The target is a bacterial sporulation protein: MNNCFTQTVSEICGLEATTLITGYKYSVYNGHAVVVEGHKGIAVYNDCNVCFSLKKGKLAVKGSSLSVRCLEKDFAVIVGNIASVAVDNG

The starting nanobody, numbered sequentially along its chain: QVKLEESGGGLVQAGGSLRLSCAASGRTSSISNMGWFRQTPGKERELVAAIPLSDGTPHYADSVKGRFTISRDNAKSTVYLQMNSLKPEDTAVYYCAAMEKYGGFDYWGPGTQVTVSS

Computed backbone of the complex, before any changes:
Amino acid sequence: MNNCFTQTVSEICGLEATTLITGYKYSVYNGHAVVVEGHKGIAVYNDCNVCFSLKKGKLAVKGSSLSVRCLEKDFAVIVGNIASVAVDNG
Amino acid sequence: QVKLEESGGGLVQAGGSLRLSCAASGRTSSISNMGWFRQTPGKERELVAAIPLSDGTPHYADSVKGRFTISRDNAKSTVYLQMNSLKPEDTAVYYCAAMEKYGGFDYWGPGTQVTVSS
Repeated sequence: MNNCFTQTVSEICGLEATTLITGYKYSVYNGHAVVVEGHKGIAVYNDCNVCFSLKKGKLAVKGSSLSVRCLEKDFAVIVGNIASVAVDNG
Repeated sequence: QVKLEESGGGLVQAGGSLRLSCAASGRTSSISNMGWFRQTPGKERELVAAIPLSDGTPHYADSVKGRFTISRDNAKSTVYLQMNSLKPEDTAVYYCAAMEKYGGFDYWGPGTQVTVSS
């Protein structure tokens, strides 16, 4: 079996496979955690808003009692009560 | 445990510059990030800048990007905040903070007052 996930998303959503490999990704777990991969840095951080710069646009995590538990060059983990995750493609 | 001490705060005219320092002591080997937060009375504490100690790639709040620079001295477990083009709205108590691996920003200095007069 080849890389079915990447090829399927490319064909259905019109994204090239290299875009999926080199872009950003976020995962939300049970309303309590967000894992962000491929960000270009944290831009806002307070109890209710954690915002990351992307290659184009921004990723905003909003909620309450938010805390960044891991912060690296292109990886982050936010925990708390997650109300929304929104992408502004610029 | 980790102890943080800030220095370099004070009074400065708008358009001026200040440089804050934060020295970490104690069990610093587990620290993964250091940074600066600020708080004005009646408002919540907000991030100003942070720097991972592993690769040194800094992070800045949008409100200070281009004006403030965070840097570090690995040999002394010290971080600096160079604040240029200061505005009255930058007036706040500035706190140094440290994050351990797999933890949040749980270590805080006592804070240093920065006052920017117009």

Every structure and every effect on binding described here is a computed prediction, not a measurement.

## Variant 1: position 59

The binder's His59, in CDR2, rests against the target's Gly41, Ile42 and Leu71 and hydrogen-bonds to the Ile42 backbone. Does mutating histidine 59 to asparagine weaken binding?

Prediction: No, binding is about the same, and histidine stays. Asparagine loses Leu71 but keeps the other contacts, including the hydrogen bond, which may be enough here.

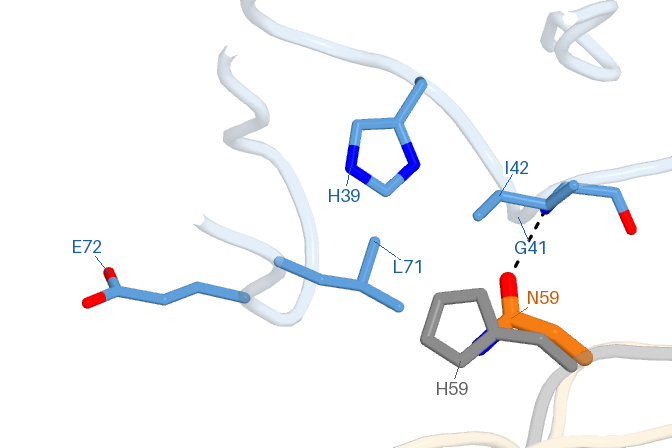
Histidine 59 to asparagine near the target's Gly41, Ile42 and Leu71, with the old side chain gray, the new one orange and target residues blue. Each close-up shows one of several predicted models, with close polar atoms joined by dashes; some don't hold up in repeat predictions, and the text doesn't count them.

## Variant 2: position 57

The binder's Thr57, also in CDR2, only grazes the target's Lys73. Should we expect threonine 57 to tyrosine to leave binding intact, or change it?

Prediction: Change it for the better, making this the best design so far. Tyrosine lies against Lys73, probably because a broad ring can cover the hydrocarbon part of a lysine that threonine hardly reaches.

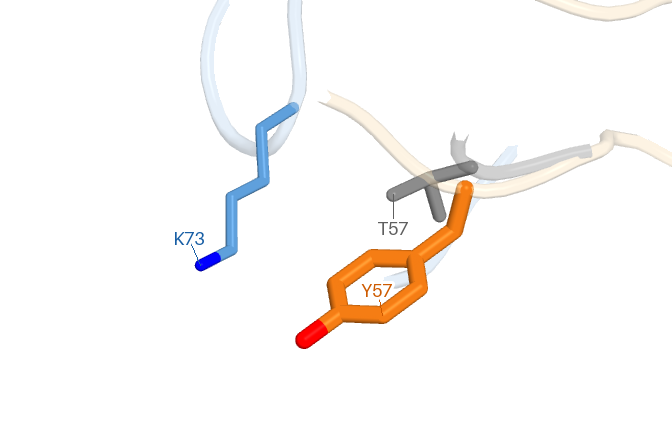
Threonine 57 to tyrosine beside the target's Lys73.

## Variant 3: position 59 again

With Tyr57 in place, the binder's His59 touches the target's Ile42 and Leu71 and retains its hydrogen bond. Is histidine 59 to asparagine bad news for binding now?

Prediction: Yes, it is bad news, and histidine stays. Asparagine keeps the bond but trades those hydrophobic contacts for Gly41. That may be the cost, and it suggests a mutation's effect depends on its neighbors.

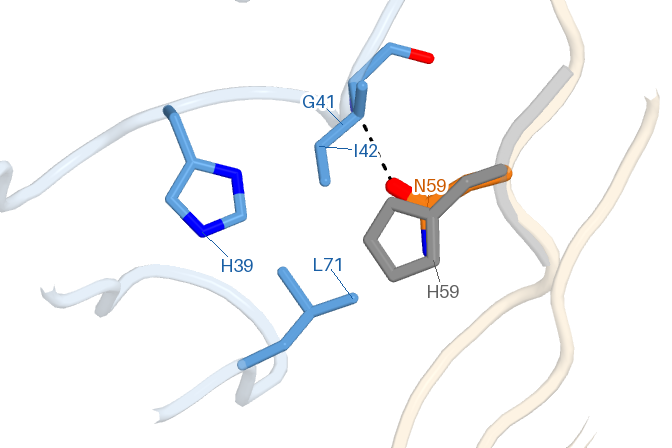
Histidine 59 to asparagine near the target's His39, Gly41, Ile42 and Leu71.

## Variant 4: position 56

The binder's Gly56 has no lasting contact with the target. Does glycine 56 to threonine make a weaker binder?

Prediction: Yes, a weaker one, so glycine is kept. Threonine makes no steady contact either, and the binder's Glu44 leaves the target's Asp47. The contacts explain little, though CDR2 may need a backbone shape that glycine adopts more easily.

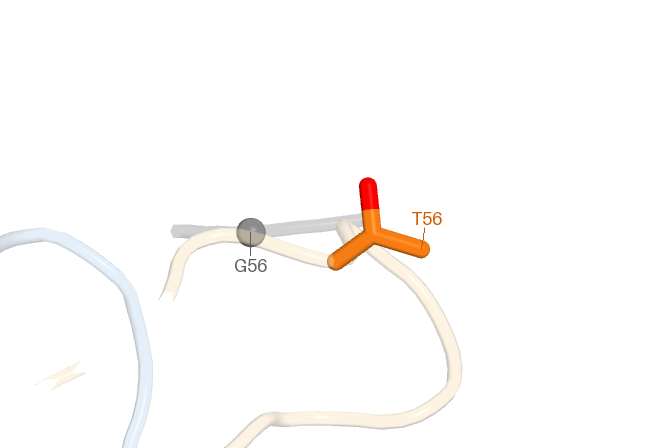
Glycine 56 to threonine, with the old binder laid onto the new pose and no target residue close enough to draw.

## Variant 5: positions 33, 57 and 104

The binder's Asn33 hydrogen-bonds to the backbone of the target's Leu71, Tyr57 covers Lys73, and Gly104, in CDR3, brushes Val68 and Arg69. Will asparagine 33 to methionine, tyrosine 57 to arginine and glycine 104 to tyrosine preserve binding, or change it?

Prediction: Change it, greatly for the worse, and all three are dropped. The binder can no longer be placed reliably. A lost hydrogen bond, a positive charge beside Lys73 and crowding at 104 are all plausible causes.

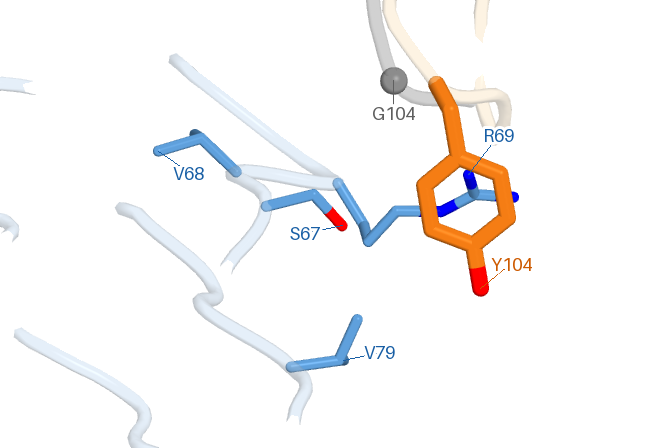
Glycine 104 to tyrosine, laid onto the earlier design's pose, near the target's Ser67, Val68 and Arg69.

## Variant 6: positions 52, 59 and 103

The binder's Pro52 has no steady contact, His59 holds the target's Ile42 and Leu71, and Gly103 skims Val68 and Arg69. Are proline 52 to leucine, histidine 59 to asparagine and glycine 103 to serine bad news together?

Prediction: No, they are good news, and all three enter the best design so far. Leu52 lightly touches the target's Leu71, Glu72 and Lys73, Asn59 keeps just the hydrogen bond, and Ser103 grazes Arg69.

The binder's Met99 also meets the target's Cys70, and its Tyr102 forms a backbone-to-backbone hydrogen bond with Arg69. CDR3 may be better seated, but no single mutation can take the credit.

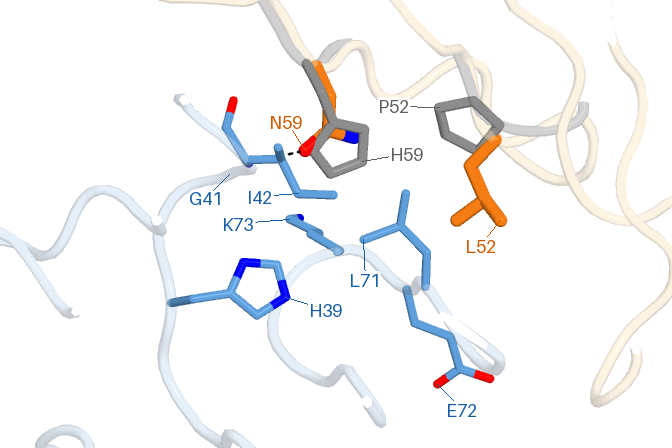
Histidine 59 to asparagine and proline 52 to leucine near the target's Ile42, Leu71, Glu72 and Lys73.

## Variant 7: position 57

The binder's Tyr57 leans only on the target's Lys73. Does tyrosine 57 to tryptophan weaken binding?

Prediction: No, it strengthens it, and tryptophan is carried forward. The larger ring spans the target's His39, Gly41, Glu72 and Lys73, and the binder's Asp55 gains a salt bridge to Lys73. Covering both target segments probably outweighs losses elsewhere, including Met99's contact with Cys70.

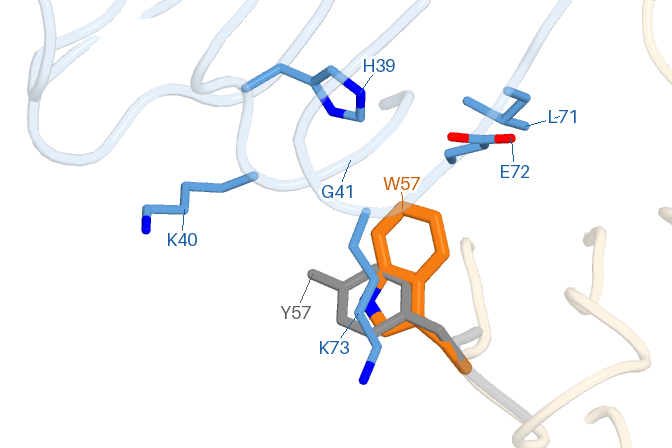
Tyrosine 57 to tryptophan among the target's His39, Gly41, Glu72 and Lys73.

## Variant 8: position 102

The binder's Tyr102 bonds backbone to backbone with the target's Arg69 and rests on Cys70. Should tyrosine 102 to tryptophan leave binding intact, or change it?

Prediction: Change it for the better, giving a new best design so far. Tryptophan keeps both contacts and reaches Val77, likely burying more of this hydrophobic strand surface. The binder's Asn59 and Lys101 also settle against the target's Ile42 and Cys70, respectively.

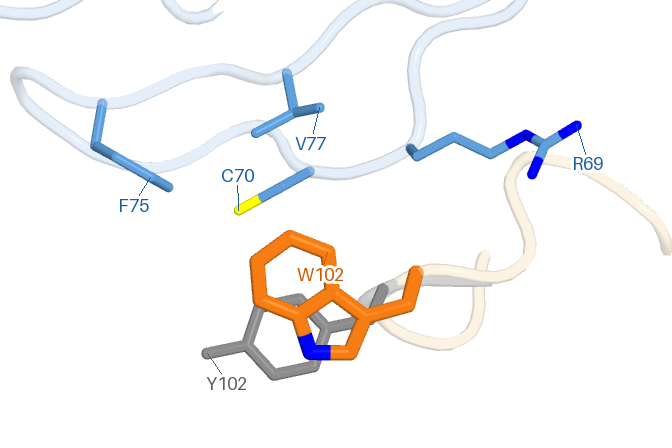
Tyrosine 102 to tryptophan near the target's Arg69, Cys70, Phe75 and Val77.

## Variant 9: positions 57, 101 and 103

The binder's Trp57 covers the target's His39, Gly41 and Leu71 through Lys73, Lys101 touches Cys70 and pairs with Glu72, and Ser103 grazes Arg69. Is it bad news to mutate tryptophan 57 to phenylalanine, lysine 101 to glutamate and serine 103 to aspartate?

Prediction: Yes, binding suffers, and none is kept. Phe57 reaches only Lys73, Glu101 puts a like charge beside Glu72, and Asp103 still only grazes Arg69. The smaller ring and the reversed charge are the likeliest causes, though their effects cannot be separated.

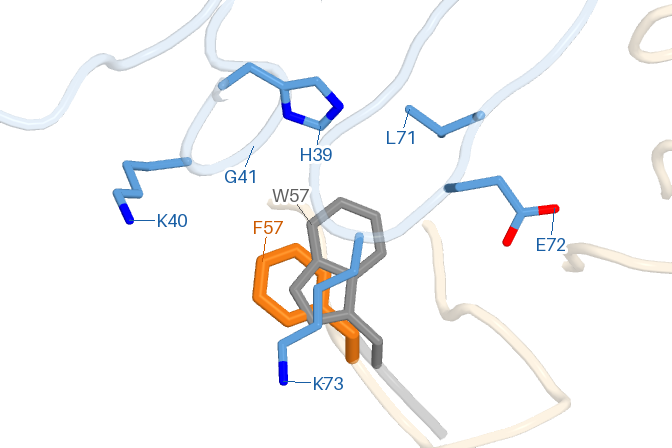
Tryptophan 57 to phenylalanine near the target's His39, Gly41, Leu71, Glu72 and Lys73.

## Variant 10: position 104

The binder's Gly104 lightly touches the target's Ser67, Val68 and Arg69. Does glycine 104 to tryptophan make a weaker binder?

Prediction: Yes, a far weaker one, so glycine stays. Tryptophan hydrogen-bonds to Ser67 and presses against it and Arg69, but the binder's Trp57, Asn59 and Lys101 lose Leu71, Ile42 and Cys70, respectively. A side chain here seems to unsettle the wider interface.

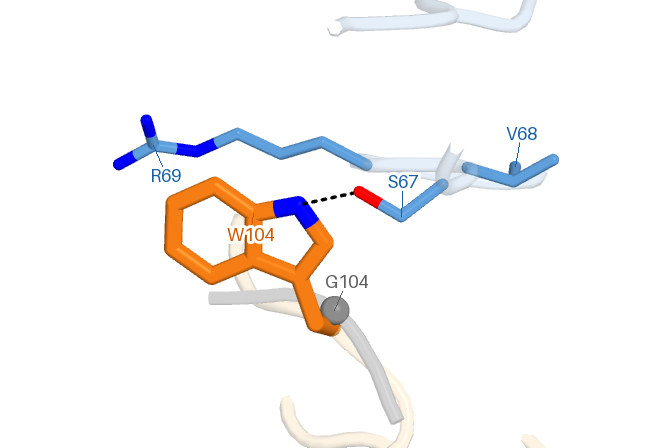
Glycine 104 to tryptophan beside the target's Ser67, Val68 and Arg69.

## Variant 11: position 103

The binder's Ser103 makes only glancing contact with the target's Arg69. Will serine 103 to tyrosine leave binding as it is, or change it?

Prediction: Leave it essentially intact, and serine is retained. Tyrosine engages Arg69 no more closely, so the ring probably points toward solvent.

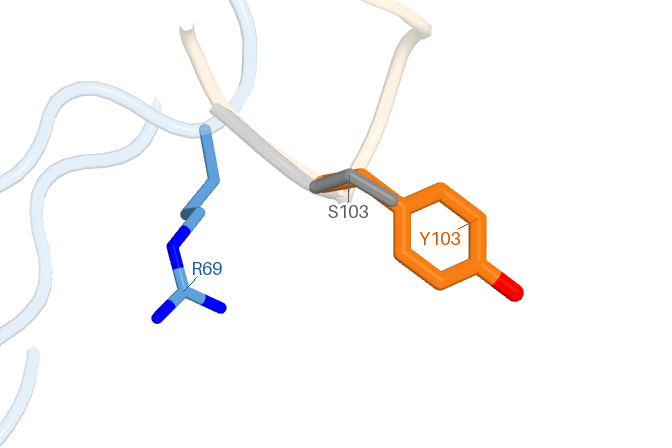
Serine 103 to tyrosine near the target's Arg69.

## Variant 12: positions 52, 103 and 104

The binder's Leu52 rests on the target's Glu72, Ser103 grazes Arg69, and Gly104 skims Ser67 through Arg69. Would leucine 52 to arginine, serine 103 to asparagine and glycine 104 to asparagine be bad news?

Prediction: Yes, very bad news, and all are discarded. Arg52 forms a salt bridge with Glu72 but lies against the positive Lys73. Asn103 bonds backbone to backbone with Arg69, Asn104 meets Ser67, and the binder's Lys101 loses Cys70. Repulsion or the loss of glycine may outweigh the new bonds.

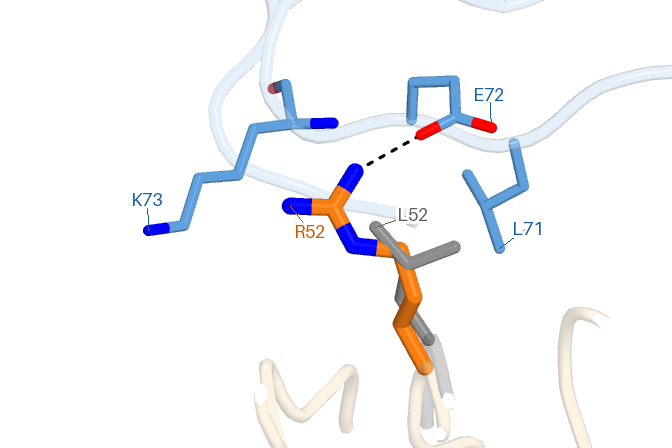
Leucine 52 to arginine near the target's Leu71, Glu72 and Lys73.

## Variant 13: position 105

The binder's Phe105 sits against the target's Tyr45. Does phenylalanine 105 to leucine weaken binding?

Prediction: Yes, it weakens it, so phenylalanine stays. Leucine still touches Tyr45, but the binder's framework residues Leu47 and Asp62 lose their backbone hydrogen bonds to Tyr45 and Ala43. The aromatic ring may help align the framework with this target strand.

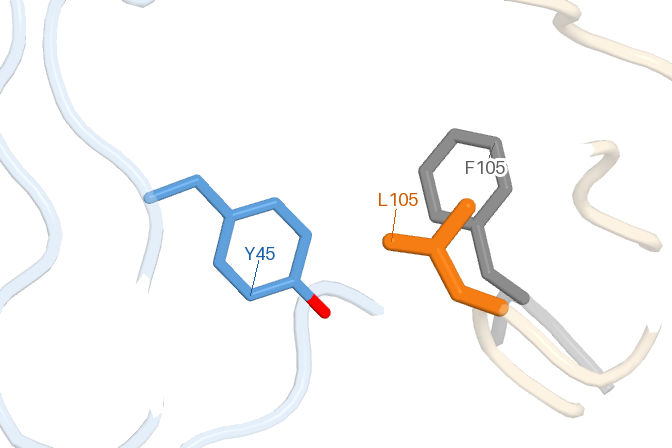
Phenylalanine 105 to leucine beside the target's Tyr45.

## Variant 14: positions 55, 102 and 104

The binder's Asp55 pairs with the target's Lys73, Trp102 bonds to Arg69 and covers Cys70 and Val77, and Gly104 skims Ser67 through Arg69. Should we expect aspartate 55 to glutamine, tryptophan 102 to leucine and glycine 104 to serine to preserve binding, or change it?

Prediction: Change it, much for the worse, and none is adopted. No dependable bound arrangement emerges. Losing the charge, the large ring or the glycine could each contribute.

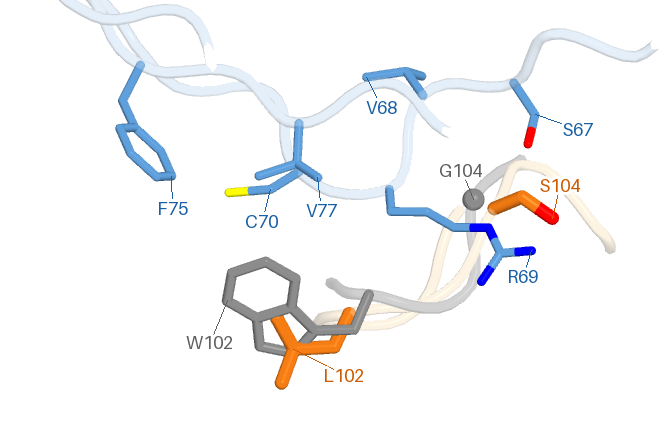
Tryptophan 102 to leucine and glycine 104 to serine near the target's Ser67, Arg69, Cys70 and Val77.

## Variant 15: position 34

The binder's Met34, in CDR1, makes no consistent target contact. Is methionine 34 to glutamate bad news for binding?

Prediction: No, neither good nor bad, and methionine stays. Glutamate also misses the target, which likely explains the result. This position usually faces a nanobody's core, however, where a charge could harm folding.

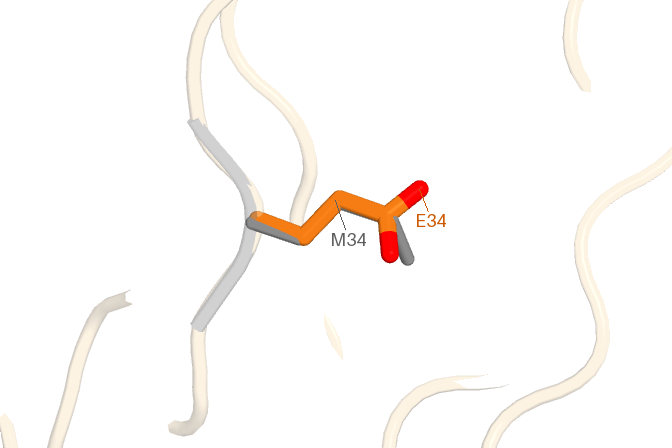
Methionine 34 to glutamate, with no target residue close enough to draw.

## Variant 16: position 103

The binder's Ser103 still just brushes the target's Arg69. Does serine 103 to threonine make a weaker binder?

Prediction: No, binding is about unchanged, and serine remains. Threonine makes the same faint contact, again suggesting an exposed, tolerant position.

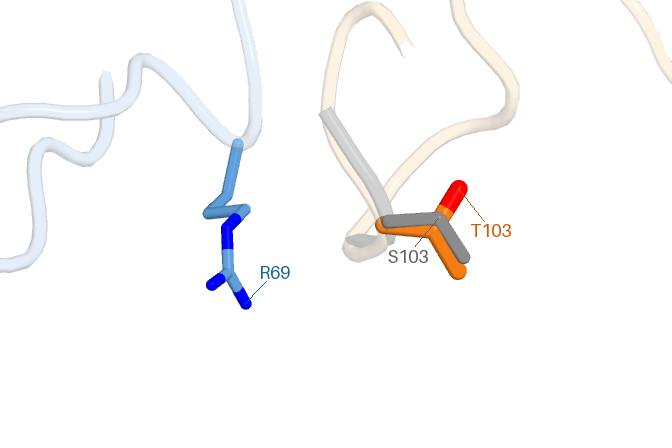
Serine 103 to threonine near the target's Arg69.

## What this target wants

The best design overall is variant 8, with Leu52, Trp57, Asn59, Trp102 and Ser103, and it is predicted to bind far better than the starting nanobody.

Its sequence: QVKLEESGGGLVQAGGSLRLSCAASGRTSSISNMGWFRQTPGKERELVAAILLSDGWPNYADSVKGRFTISRDNAKSTVYLQMNSLKPEDTAVYYCAAMEKWSGFDYWGPGTQVTVSS

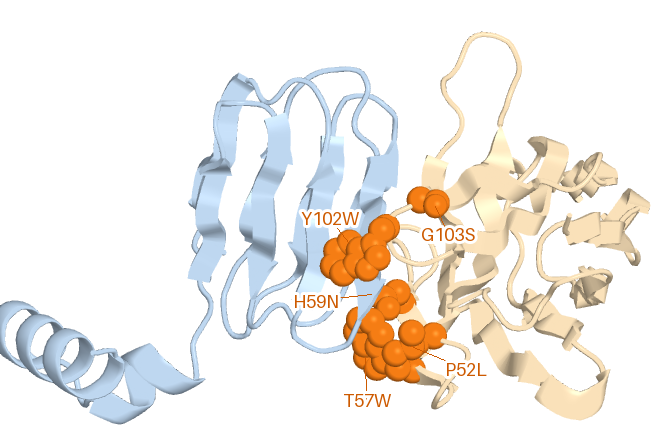
The final complex, with the target pale blue, the binder pale orange and side chains that differ from the start as orange spheres.

The predictions favor large aromatic side chains at two binder positions. Tryptophan at 57 spans the target's His39, Gly41 and Leu71 through Lys73, while tryptophan at 102 covers Cys70 and Val77 and bonds to the Arg69 backbone. They also favor phenylalanine at 105, which joins the binder's Phe37 and Leu47 around the target's Tyr45.

The preferred design matches charges, pairing its Asp55, Asp62 and Lys101 with the target's Lys73, Lys58 and Glu72, respectively. Its polar Asn33 and Asn59 hydrogen-bond to the target backbone at Leu71 and Ile42. None of these is shown to help by itself, and Asn59 improves the prediction only in combination with Leu52 and Ser103.

The predictions argue against replacing the binder's Gly56 and especially Gly104: every variant altering 104 fares far worse, although only tryptophan is tried alone. More tentatively, they discourage like charges beside the target's Glu72 or Lys73. Binder position 103 accepts serine, threonine or tyrosine about equally, so added bulk is favored only where the target offers a surface to receive it.